The starting design is a nanobody, a single-domain antibody, aimed at a stress-response A/B barrel domain-containing protein from the Terrabacteria group. The binding outcomes described here are computed predictions, not measurements, and so are the structures. Residues are numbered sequentially along each chain as shown.

The target sequence: MADARVLRVLLSSRRAGAPTGKQSVVLQHVVLFAFPADLSGEDAAEMRRQITAWPEEIGGITTLRFGSDITGERTRGHQYLLHMEFDDVDALHRYQKHPVHQRFLQWVLERECVPLAFDYQLDDSTVIPVR
The starting nanobody: QVQLQESGGGLVQPGGSLRLSCAASGRIFGTYLASWFRQAPGKEREFVAVAVSEGGPTFYADSVQGRFTVSRDDAKNTVYLQMNSLKPEDTAVYYCAIRALTPSGYYYTYWGQGTQVTVSA

Modelled complex:
């Protein structure tokens, strides 16, 4: 018997058009960091400490993930990944302009890091069901 | 390969000004960071300023904020550091740095050989 829950999910994904009002469009903000060399233990801990504090210091972050590359394959010199979710682009821009984030941005730039960002929205064209 | 050549250093009295230039030769791919660092005798090299893009955001070490201005002219492949209200503590060798993509797709930092700035009465 086909699960009615599965059918309901498939039907709701058809509303990829412009939503009315405050419908959630979950913005994905992914950043890769390319430092010239692996950070020292002290610097790596400081980077993690700053990021860990953001949910209490900066509003609008709905998901926050931060990790290190573990395979070393095809990284092109990127060692760290930040993955954040926001309700919309306005929330992302408020985060980007926030003094706490600007201090972090300076901290990585002083260490010659080049951040590479990629932003996309979750909708029925980007969410692929997996059973 | 990118090669960097700094110029404009010298001896100046406290309160004076200097403008450093950094001429880049070679091909620079895509977006790149242009930075200035300095190293005083017996100290580690320290960050001074960064220009993220031409006309874009700039950031400065606290010790130089409000006195130094970094800029870049991408058409001339040149990076500048305007240094005003110079203090004896600004005495150092100043290095230009560009962090950019190589043909292999990796970011690499290119450094100049440095230019001496001496601030003394």

The nanobody is modelled against a target helix carrying Leu105, Gln106, Leu109 and Glu110, and the loop and strand that follow, with Glu112, Cys113 and Val114. From CDR2, binder Phe59 covers Leu105, Gln106 and Leu109, with Val50 beside it on Leu109. Leu33 in CDR1 touches Leu109 and Val114. In CDR3, the Arg99 side chain hydrogen-bonds to the target backbone at Ala34 and Glu112, Tyr107 lies on Val114, and Thr109 hydrogen-bonds to Glu112. Framework residues Phe37, Phe47 and Trp111 fill in around Glu110 and Glu112, and the backbone of Tyr60 hydrogen-bonds to Gln106.

The first variant changes three CDR3 residues: Arg99→Asn + Ser104→Asp + Tyr107→Gln. In this model, the set appears to leave the binder worse at binding the target. Arg99 and Tyr107 are both contact residues, while Ser104 touches nothing steadily. With the edits in, the model no longer places the binder reliably. A likely reason is that Asn is shorter than Arg and uncharged, so it may not replace the arginine's reach to the target backbone. The starting design remains the current lead.

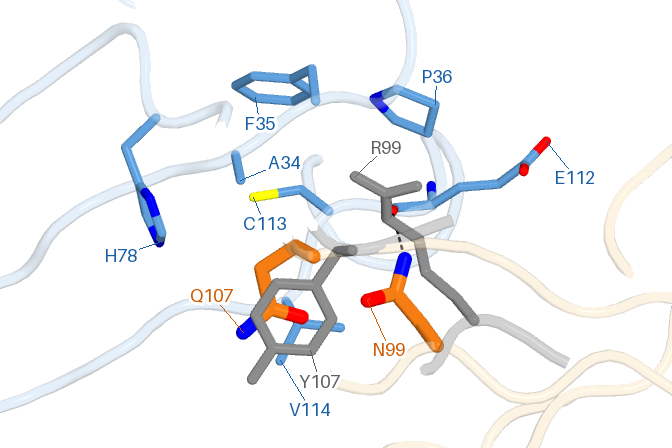
Close-up of Arg99→Asn and Tyr107→Gln, with the old side chains gray, the new ones orange and target residues including Ala34, Glu112 and Val114 blue. Throughout, dashed lines are the polar contacts of just the one model drawn; some don't hold up in repeat predictions, and the text doesn't count them.

Next comes Leu33→Asn + Gly105→Leu + Tyr106→Phe + Tyr107→Gly. This variant is predicted to bind the target far worse. Leu33 and Tyr107 both touch Val114 in the lead, and Tyr106 rests on target Arg76 and Gly77. The variant gets no trustworthy placement. Asn is polar where Leu was greasy, and Gly has no side chain to cover Val114, so lost nonpolar contact is a plausible cause, though four edits moved together. The lead stands.

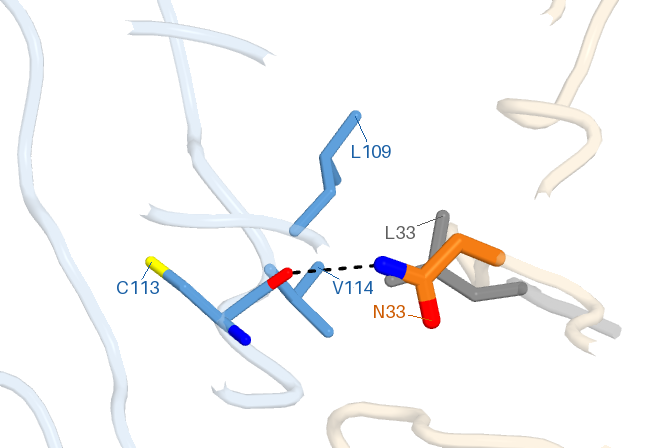
Close-up of Leu33→Asn beside target residues Leu109, Cys113 and Val114.

Two edits follow, Phe59→Trp in CDR2 + Thr109→Asn in CDR3. Relative to the current lead, the pair probably binds much worse, by prediction. Phe59 is the side chain lying across Leu105, Gln106 and Leu109; Thr109 hydrogen-bonds to Glu112. The model finds no dependable pose for the pair. Trp is aromatic and nonpolar like Phe but larger, so it may simply be too big here. The pairing leaves open how much Asn109 contributes. The lead is unchanged.

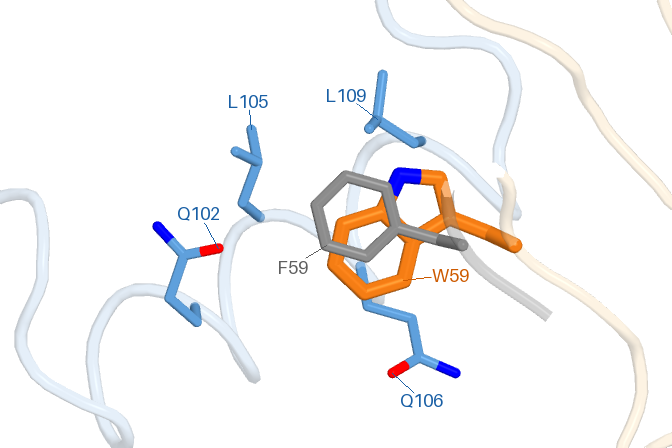
Close-up of Phe59→Trp with target residues Gln102, Leu105, Gln106 and Leu109.

The next variant, Ser104→Asp + Tyr106→His, stays at the edge of CDR3. Judged against the current lead, it confers no real change in predicted binding. Asp104 gains only a glancing touch on target Arg76, and His106 keeps the contact with Arg76 while giving up Gly77. An acidic side chain near an arginine is a reasonable match in charge, but the contact is slight, which may be why little changes. Neither edit is carried forward.

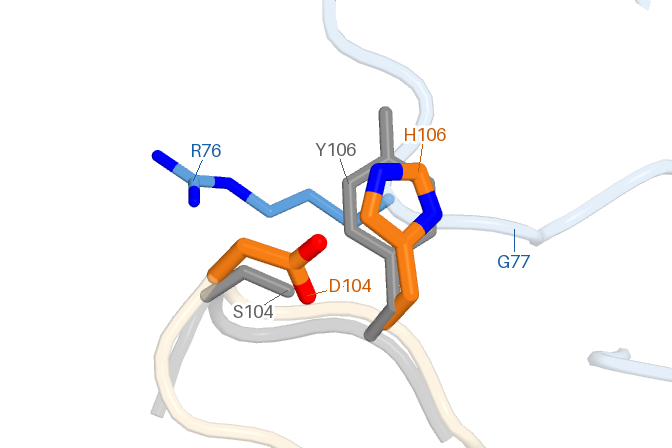
Close-up of Tyr106→His and Ser104→Asp near target residues Arg76 and Gly77.

Let's talk about Phe59→His + Thr109→Asn. It is predicted to hurt binding to the target badly. Asn109 is the same partner that accompanied Trp59, so this variant doesn't separate the two positions either. What differs is the ring: His is smaller and more polar than Phe, probably a poorer cover for Leu105 and Leu109. Again the binder has no settled placement, and the lead stays put.

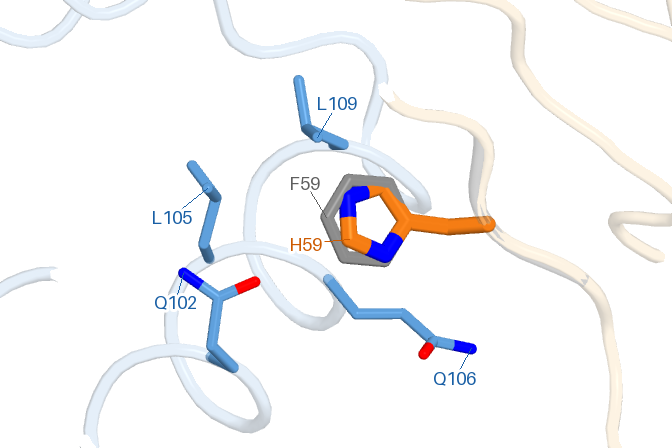
Close-up of Phe59→His, the variant laid onto the earlier design's pose, with target residues Gln102, Leu105, Gln106 and Leu109.

Four edits come next: Gly30→Ser in CDR1 + Gly55→Phe in CDR2 + Ala100→Ser and Tyr107→Leu in CDR3. Under this set, predicted affinity for the target goes up. Only residue 107 touches the target directly, and Leu107 still covers Val114, as a nonpolar side chain can. Around it, Tyr32 gains contact with Val114, Leu33 reaches Glu112, and Ser35 hydrogen-bonds to Glu112. In exchange, Thr109 loses its hydrogen bond to Glu112, and Trp111 and Tyr106 each lose a contact. The contacts don't show which edit is responsible. All four are carried forward in the new lead.

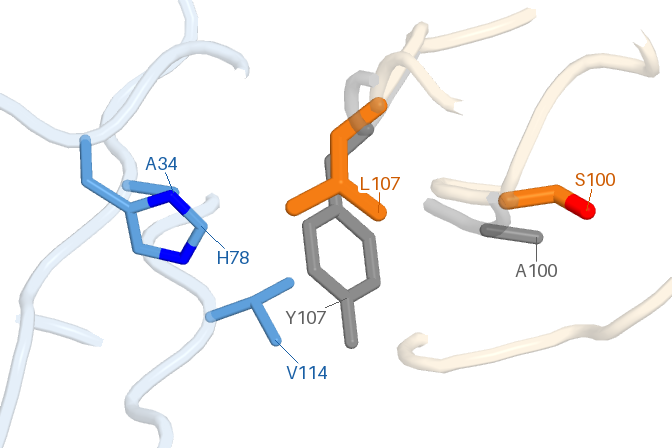
Close-up of Tyr107→Leu and Ala100→Ser with target residues Ala34, His78 and Val114.

On that background, Pro57→Met in CDR2 is tried with Thr102→Ile in CDR3. In this model, the pair appears to leave the binder about as good at binding the target as before. Neither original residue touches the target. Met57 now grazes Leu105, while Ile102 still reaches nothing. So slight a nonpolar contact probably adds little. The pair is not kept.

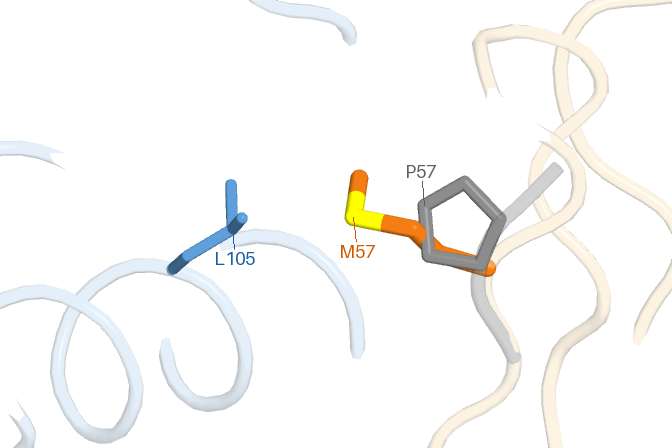
Close-up of Pro57→Met beside target residue Leu105.

The Leu33→Ser + Tyr108→Glu + Thr109→Ile variant is predicted to bind the target far worse. In the lead, Leu33 touches Leu109, Glu112 and Val114, Thr109 lightly brushes Pro36 and Glu112, and Tyr108 makes no steady contact. None of these can be followed afterward, because the pose is unreliable. Ser33 gives up nonpolar cover and Glu108 brings in a negative charge; either might matter, and the set can't say which. The lead holds.

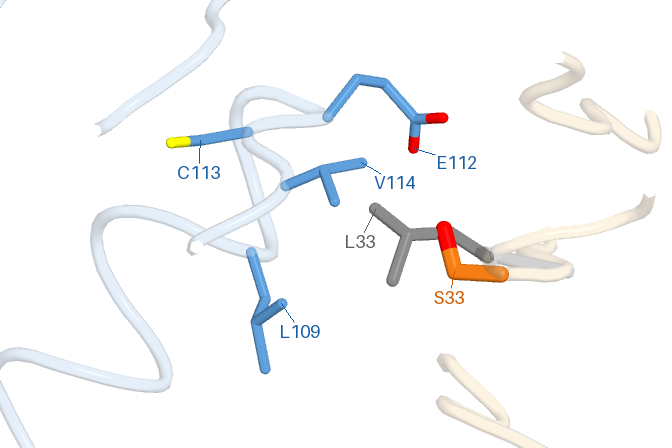
Close-up of Leu33→Ser, the variant laid onto the earlier design's pose, with target residues Leu109, Glu112, Cys113 and Val114.

Four more edits are made together: Tyr32→His + Ser35→Gly + Phe59→Tyr + Ser104→Gly. Relative to the current lead, the variant probably binds far worse, according to the model. Tyr32 covers Val114, Ser35 hydrogen-bonds to Glu112, and Phe59 lies on the helix; Ser104 only brushes Arg76. No credible placement survives. Gly35 has no side chain with which to make the serine's hydrogen bond, and Tyr59 adds a polar hydroxyl to a greasy contact, so more than one loss may be at work. Nothing is carried forward.

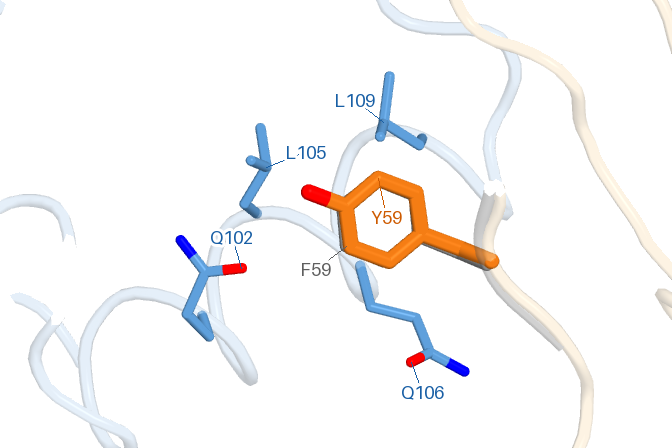
Close-up of Phe59→Tyr, the variant laid onto the earlier design's pose, with target residues Gln102, Leu105, Gln106 and Leu109.

Now Val50→Tyr + Phe59→Thr in CDR2 join Arg99→Val + Thr109→Tyr in CDR3. Judged against the current lead, the set confers strongly diminished predicted binding. It replaces Phe59 with a small, partly polar residue and Arg99 with one that has neither its charge nor its hydrogen-bonding side chain. Tyr50 is also much bulkier than the Val that lightly touches Leu109. The binding pose can't be trusted, and the blame can't be divided. The lead remains.

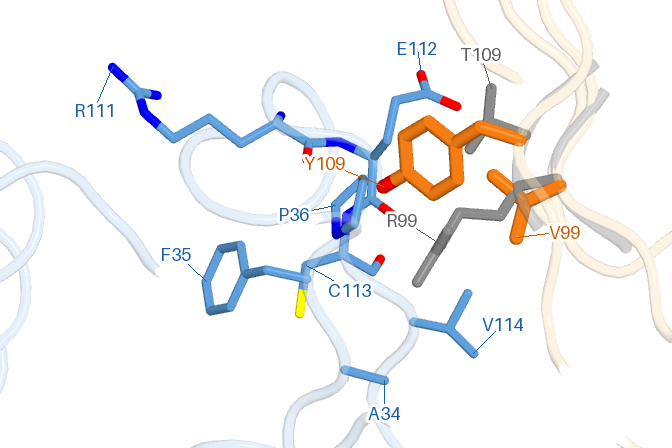
Close-up of Arg99→Val and Thr109→Tyr, the variant laid onto the earlier design's pose, with target residues including Ala34, Pro36, Glu112 and Val114.

Let's talk about Leu33→Phe + Val50→Thr + Arg99→Val + Gly105→Ser. It is expected to hurt binding to the target severely. Val99 appears again, and again the side-chain hydrogen bonds to the backbone of Ala34 and Glu112 become impossible, which is the simplest explanation on offer. Phe33 and Thr50 also alter contact residues, and Gly105 had been hydrogen-bonding to Arg76 through its own backbone. The model reaches no firm pose, and the lead is kept.

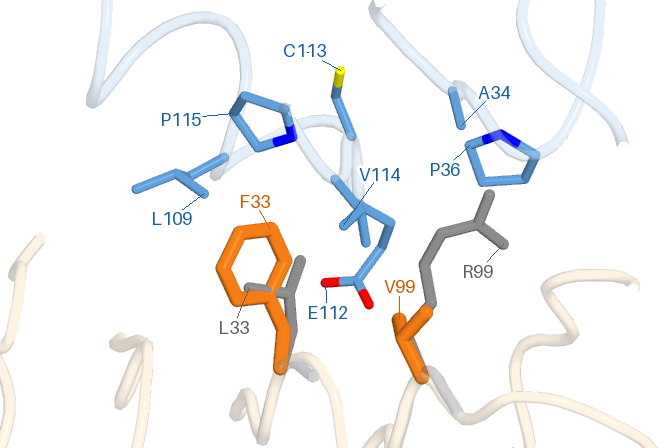
Close-up of Arg99→Val and Leu33→Phe, the variant laid onto the earlier design's pose, with target residues including Ala34, Leu109, Glu112 and Val114.

The next set is Ser30→Gly + Gly56→Asp + Pro57→Met. Under these edits, predicted affinity for the target goes down sharply. That is hard to read from the contacts, since none of the three original residues steadily touches the target. Met57 was tolerated alongside Ile102, and Gly30 was present in the starting design, so the new negative charge at Asp56 is a suspect, but no variant tests it alone. The pose is again uncertain and the lead stays.

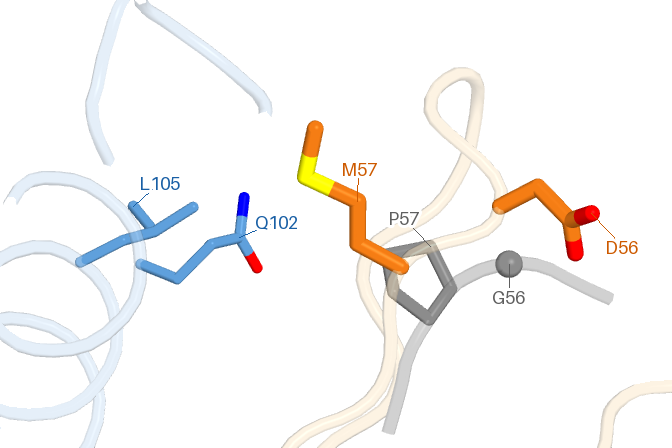
Close-up of Pro57→Met and Gly56→Asp with target residues Gln102 and Leu105.

Leu33→Ser and Thr109→Ile now return, this time with Pro57→Met. In this model, the trio appears to leave the binder better at binding the target. The whole pose shifts. Ser33 touches nothing, but Ile109 covers Val114 and Met57 reaches Gln102. Elsewhere, Phe55 lands on His93, binder Arg45 forms a salt bridge with Glu112, and Tyr32 moves from Val114 to Pro115. Ser35 loses its hydrogen bond to Glu112, and Val52 its contact with Leu109. The new nonpolar and charged contacts may outweigh those losses. So Ser33 and Ile109 need not be harmful, which turns suspicion for their earlier failure toward Glu108 or the lack of Met57. All three edits join the lead.

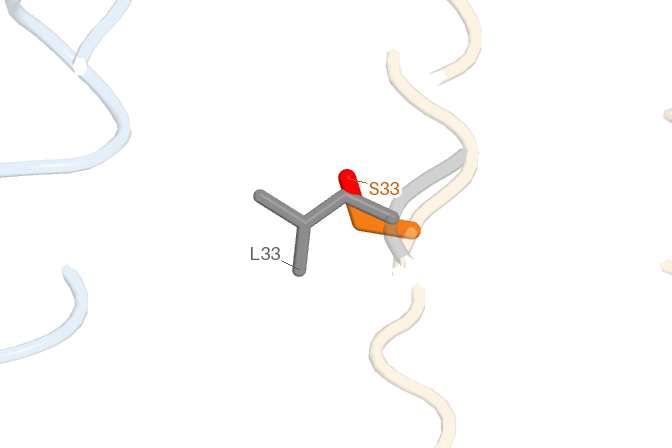
Close-up of Leu33→Ser, with the old binder laid onto the new pose and no target residue near enough to be drawn.

Phe55→Val + Tyr106→Phe + Leu107→Ser follows. This variant is predicted to bind the target far worse. In the lead, Phe55 spreads over His93, Gln96 and Lys97; Val55 reaches none of them steadily. Ser107 only grazes Val114 and Leu116, while Phe106 keeps its contact with Arg76. Here the contacts do give an account: two smaller side chains probably leave two patches poorly covered. The lead is unchanged.

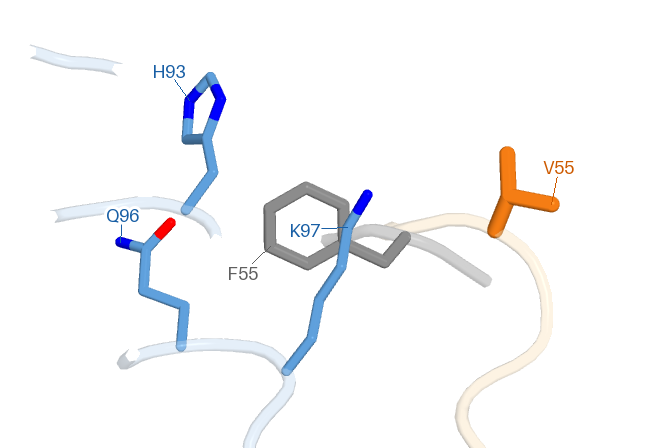
Close-up of Phe55→Val with target residues His93, Gln96 and Lys97.

Another CDR2 pair, Phe55→His + Phe59→Tyr, is combined with Tyr106→Gln in CDR3. Relative to the current lead, the variant probably binds far worse, again by prediction. Since the shift, Phe59 covers target residues Gln102, Leu105 and Gln106. Both edits to phenylalanines bring in polarity, which likely suits these contacts less well, and the placement becomes unreliable. The binder's new Gln106 may add to the damage. None of the three is kept.

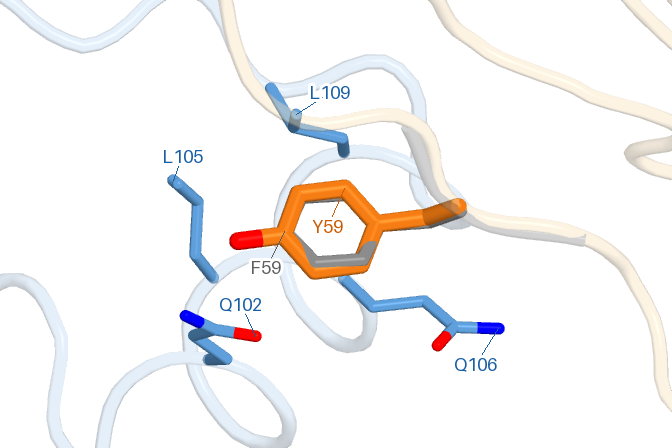
Close-up of Phe59→Tyr, the variant laid onto the earlier design's pose, with target residues Gln102, Leu105, Gln106 and Leu109.

Two CDR3 edits come next, Gly105→Arg + Leu107→Tyr. Judged against the current lead, they confer improved predicted binding to the target. Tyr107 restores the starting residue and still covers Val114, with a larger aromatic side chain that may fill the shifted pose better. Arg105 makes no steady target contact, so its part is unclear. Both edits are carried forward.

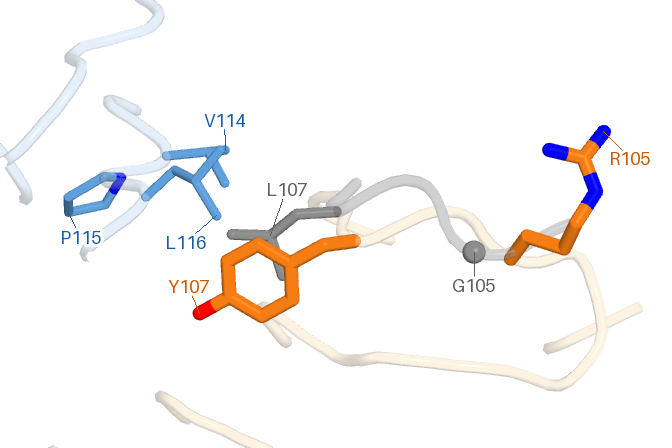
Close-up of Leu107→Tyr and Gly105→Arg with target residues Val114, Pro115 and Leu116.

Let's talk about Thr31→Asp + Phe55→Gly + Thr102→Ser. It is predicted to hurt binding to the target greatly. Thr31 and Thr102 make no steady contact, whereas Phe55 covers His93, Gln96 and Lys97, and Gly has no side chain to do so. That loss is the likeliest cause, though Asp31 also adds a charge. The pose isn't dependable, and the lead stays as it was.

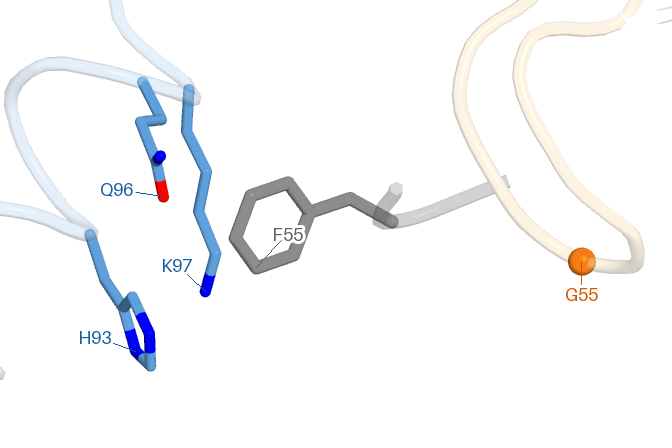
Close-up of Phe55→Gly, the variant laid onto the earlier design's pose, with target residues His93, Gln96 and Lys97.

The overall best is therefore the lead carrying Arg105 and Tyr107, predicted to bind far better than the starting design. It differs from the start by Gly30→Ser, Leu33→Ser, Gly55→Phe, Pro57→Met, Ala100→Ser, Gly105→Arg and Thr109→Ile.

The final nanobody: QVQLQESGGGLVQPGGSLRLSCAASGRIFSTYSASWFRQAPGKEREFVAVAVSEFGMTFYADSVQGRFTVSRDDAKNTVYLQMNSLKPEDTAVYYCAIRSLTPSRYYYIYWGQGTQVTVSA

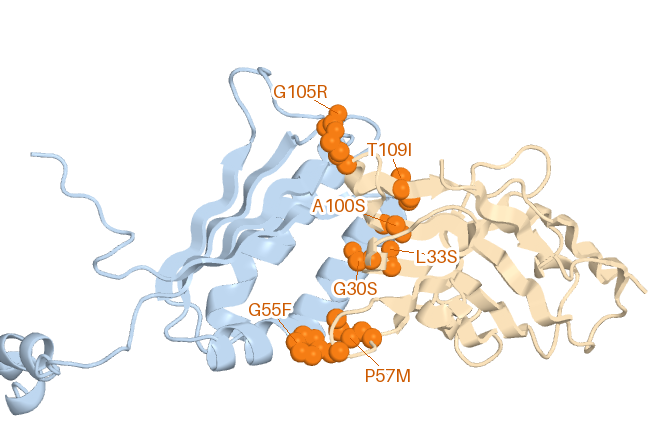
The whole final complex, target pale blue and binder pale orange, with the side chains that differ from the start shown as orange spheres.

What the predictions favor is a binder that lays nonpolar side chains along the target helix and anchors itself at the loop and strand beyond. Position 59 seems to want Phe: Trp, His, Tyr and Thr all appear in much weaker variants, though never alone. Position 55 favors a large, greasy aromatic over His93, Gln96 and Lys97; Val, His and Gly all fare badly there, also in company. Met57 adds reach to Gln102 in the shifted pose, but did little before it.

Position 99 favors Arg, whose side chain in the final model hydrogen-bonds to the backbone of Leu109 and Cys113; the sets with Asn or Val there all lose ground. Position 107 needs something with bulk over Val114: Tyr and Leu both serve, while Gln, Gly and Ser come with losses. Ile109 adds nonpolar cover on Val114, and Arg45 offers a charge partner for Glu112. Position 33 depends on context, since Ser appears in both a failed and an improved set.

The things to avoid are shrinking or adding polarity to the two CDR2 phenylalanines and removing the arginine at 99. New acidic residues at 56 or 108 deserve caution too, on weaker evidence, because each was tried only once and alongside other edits.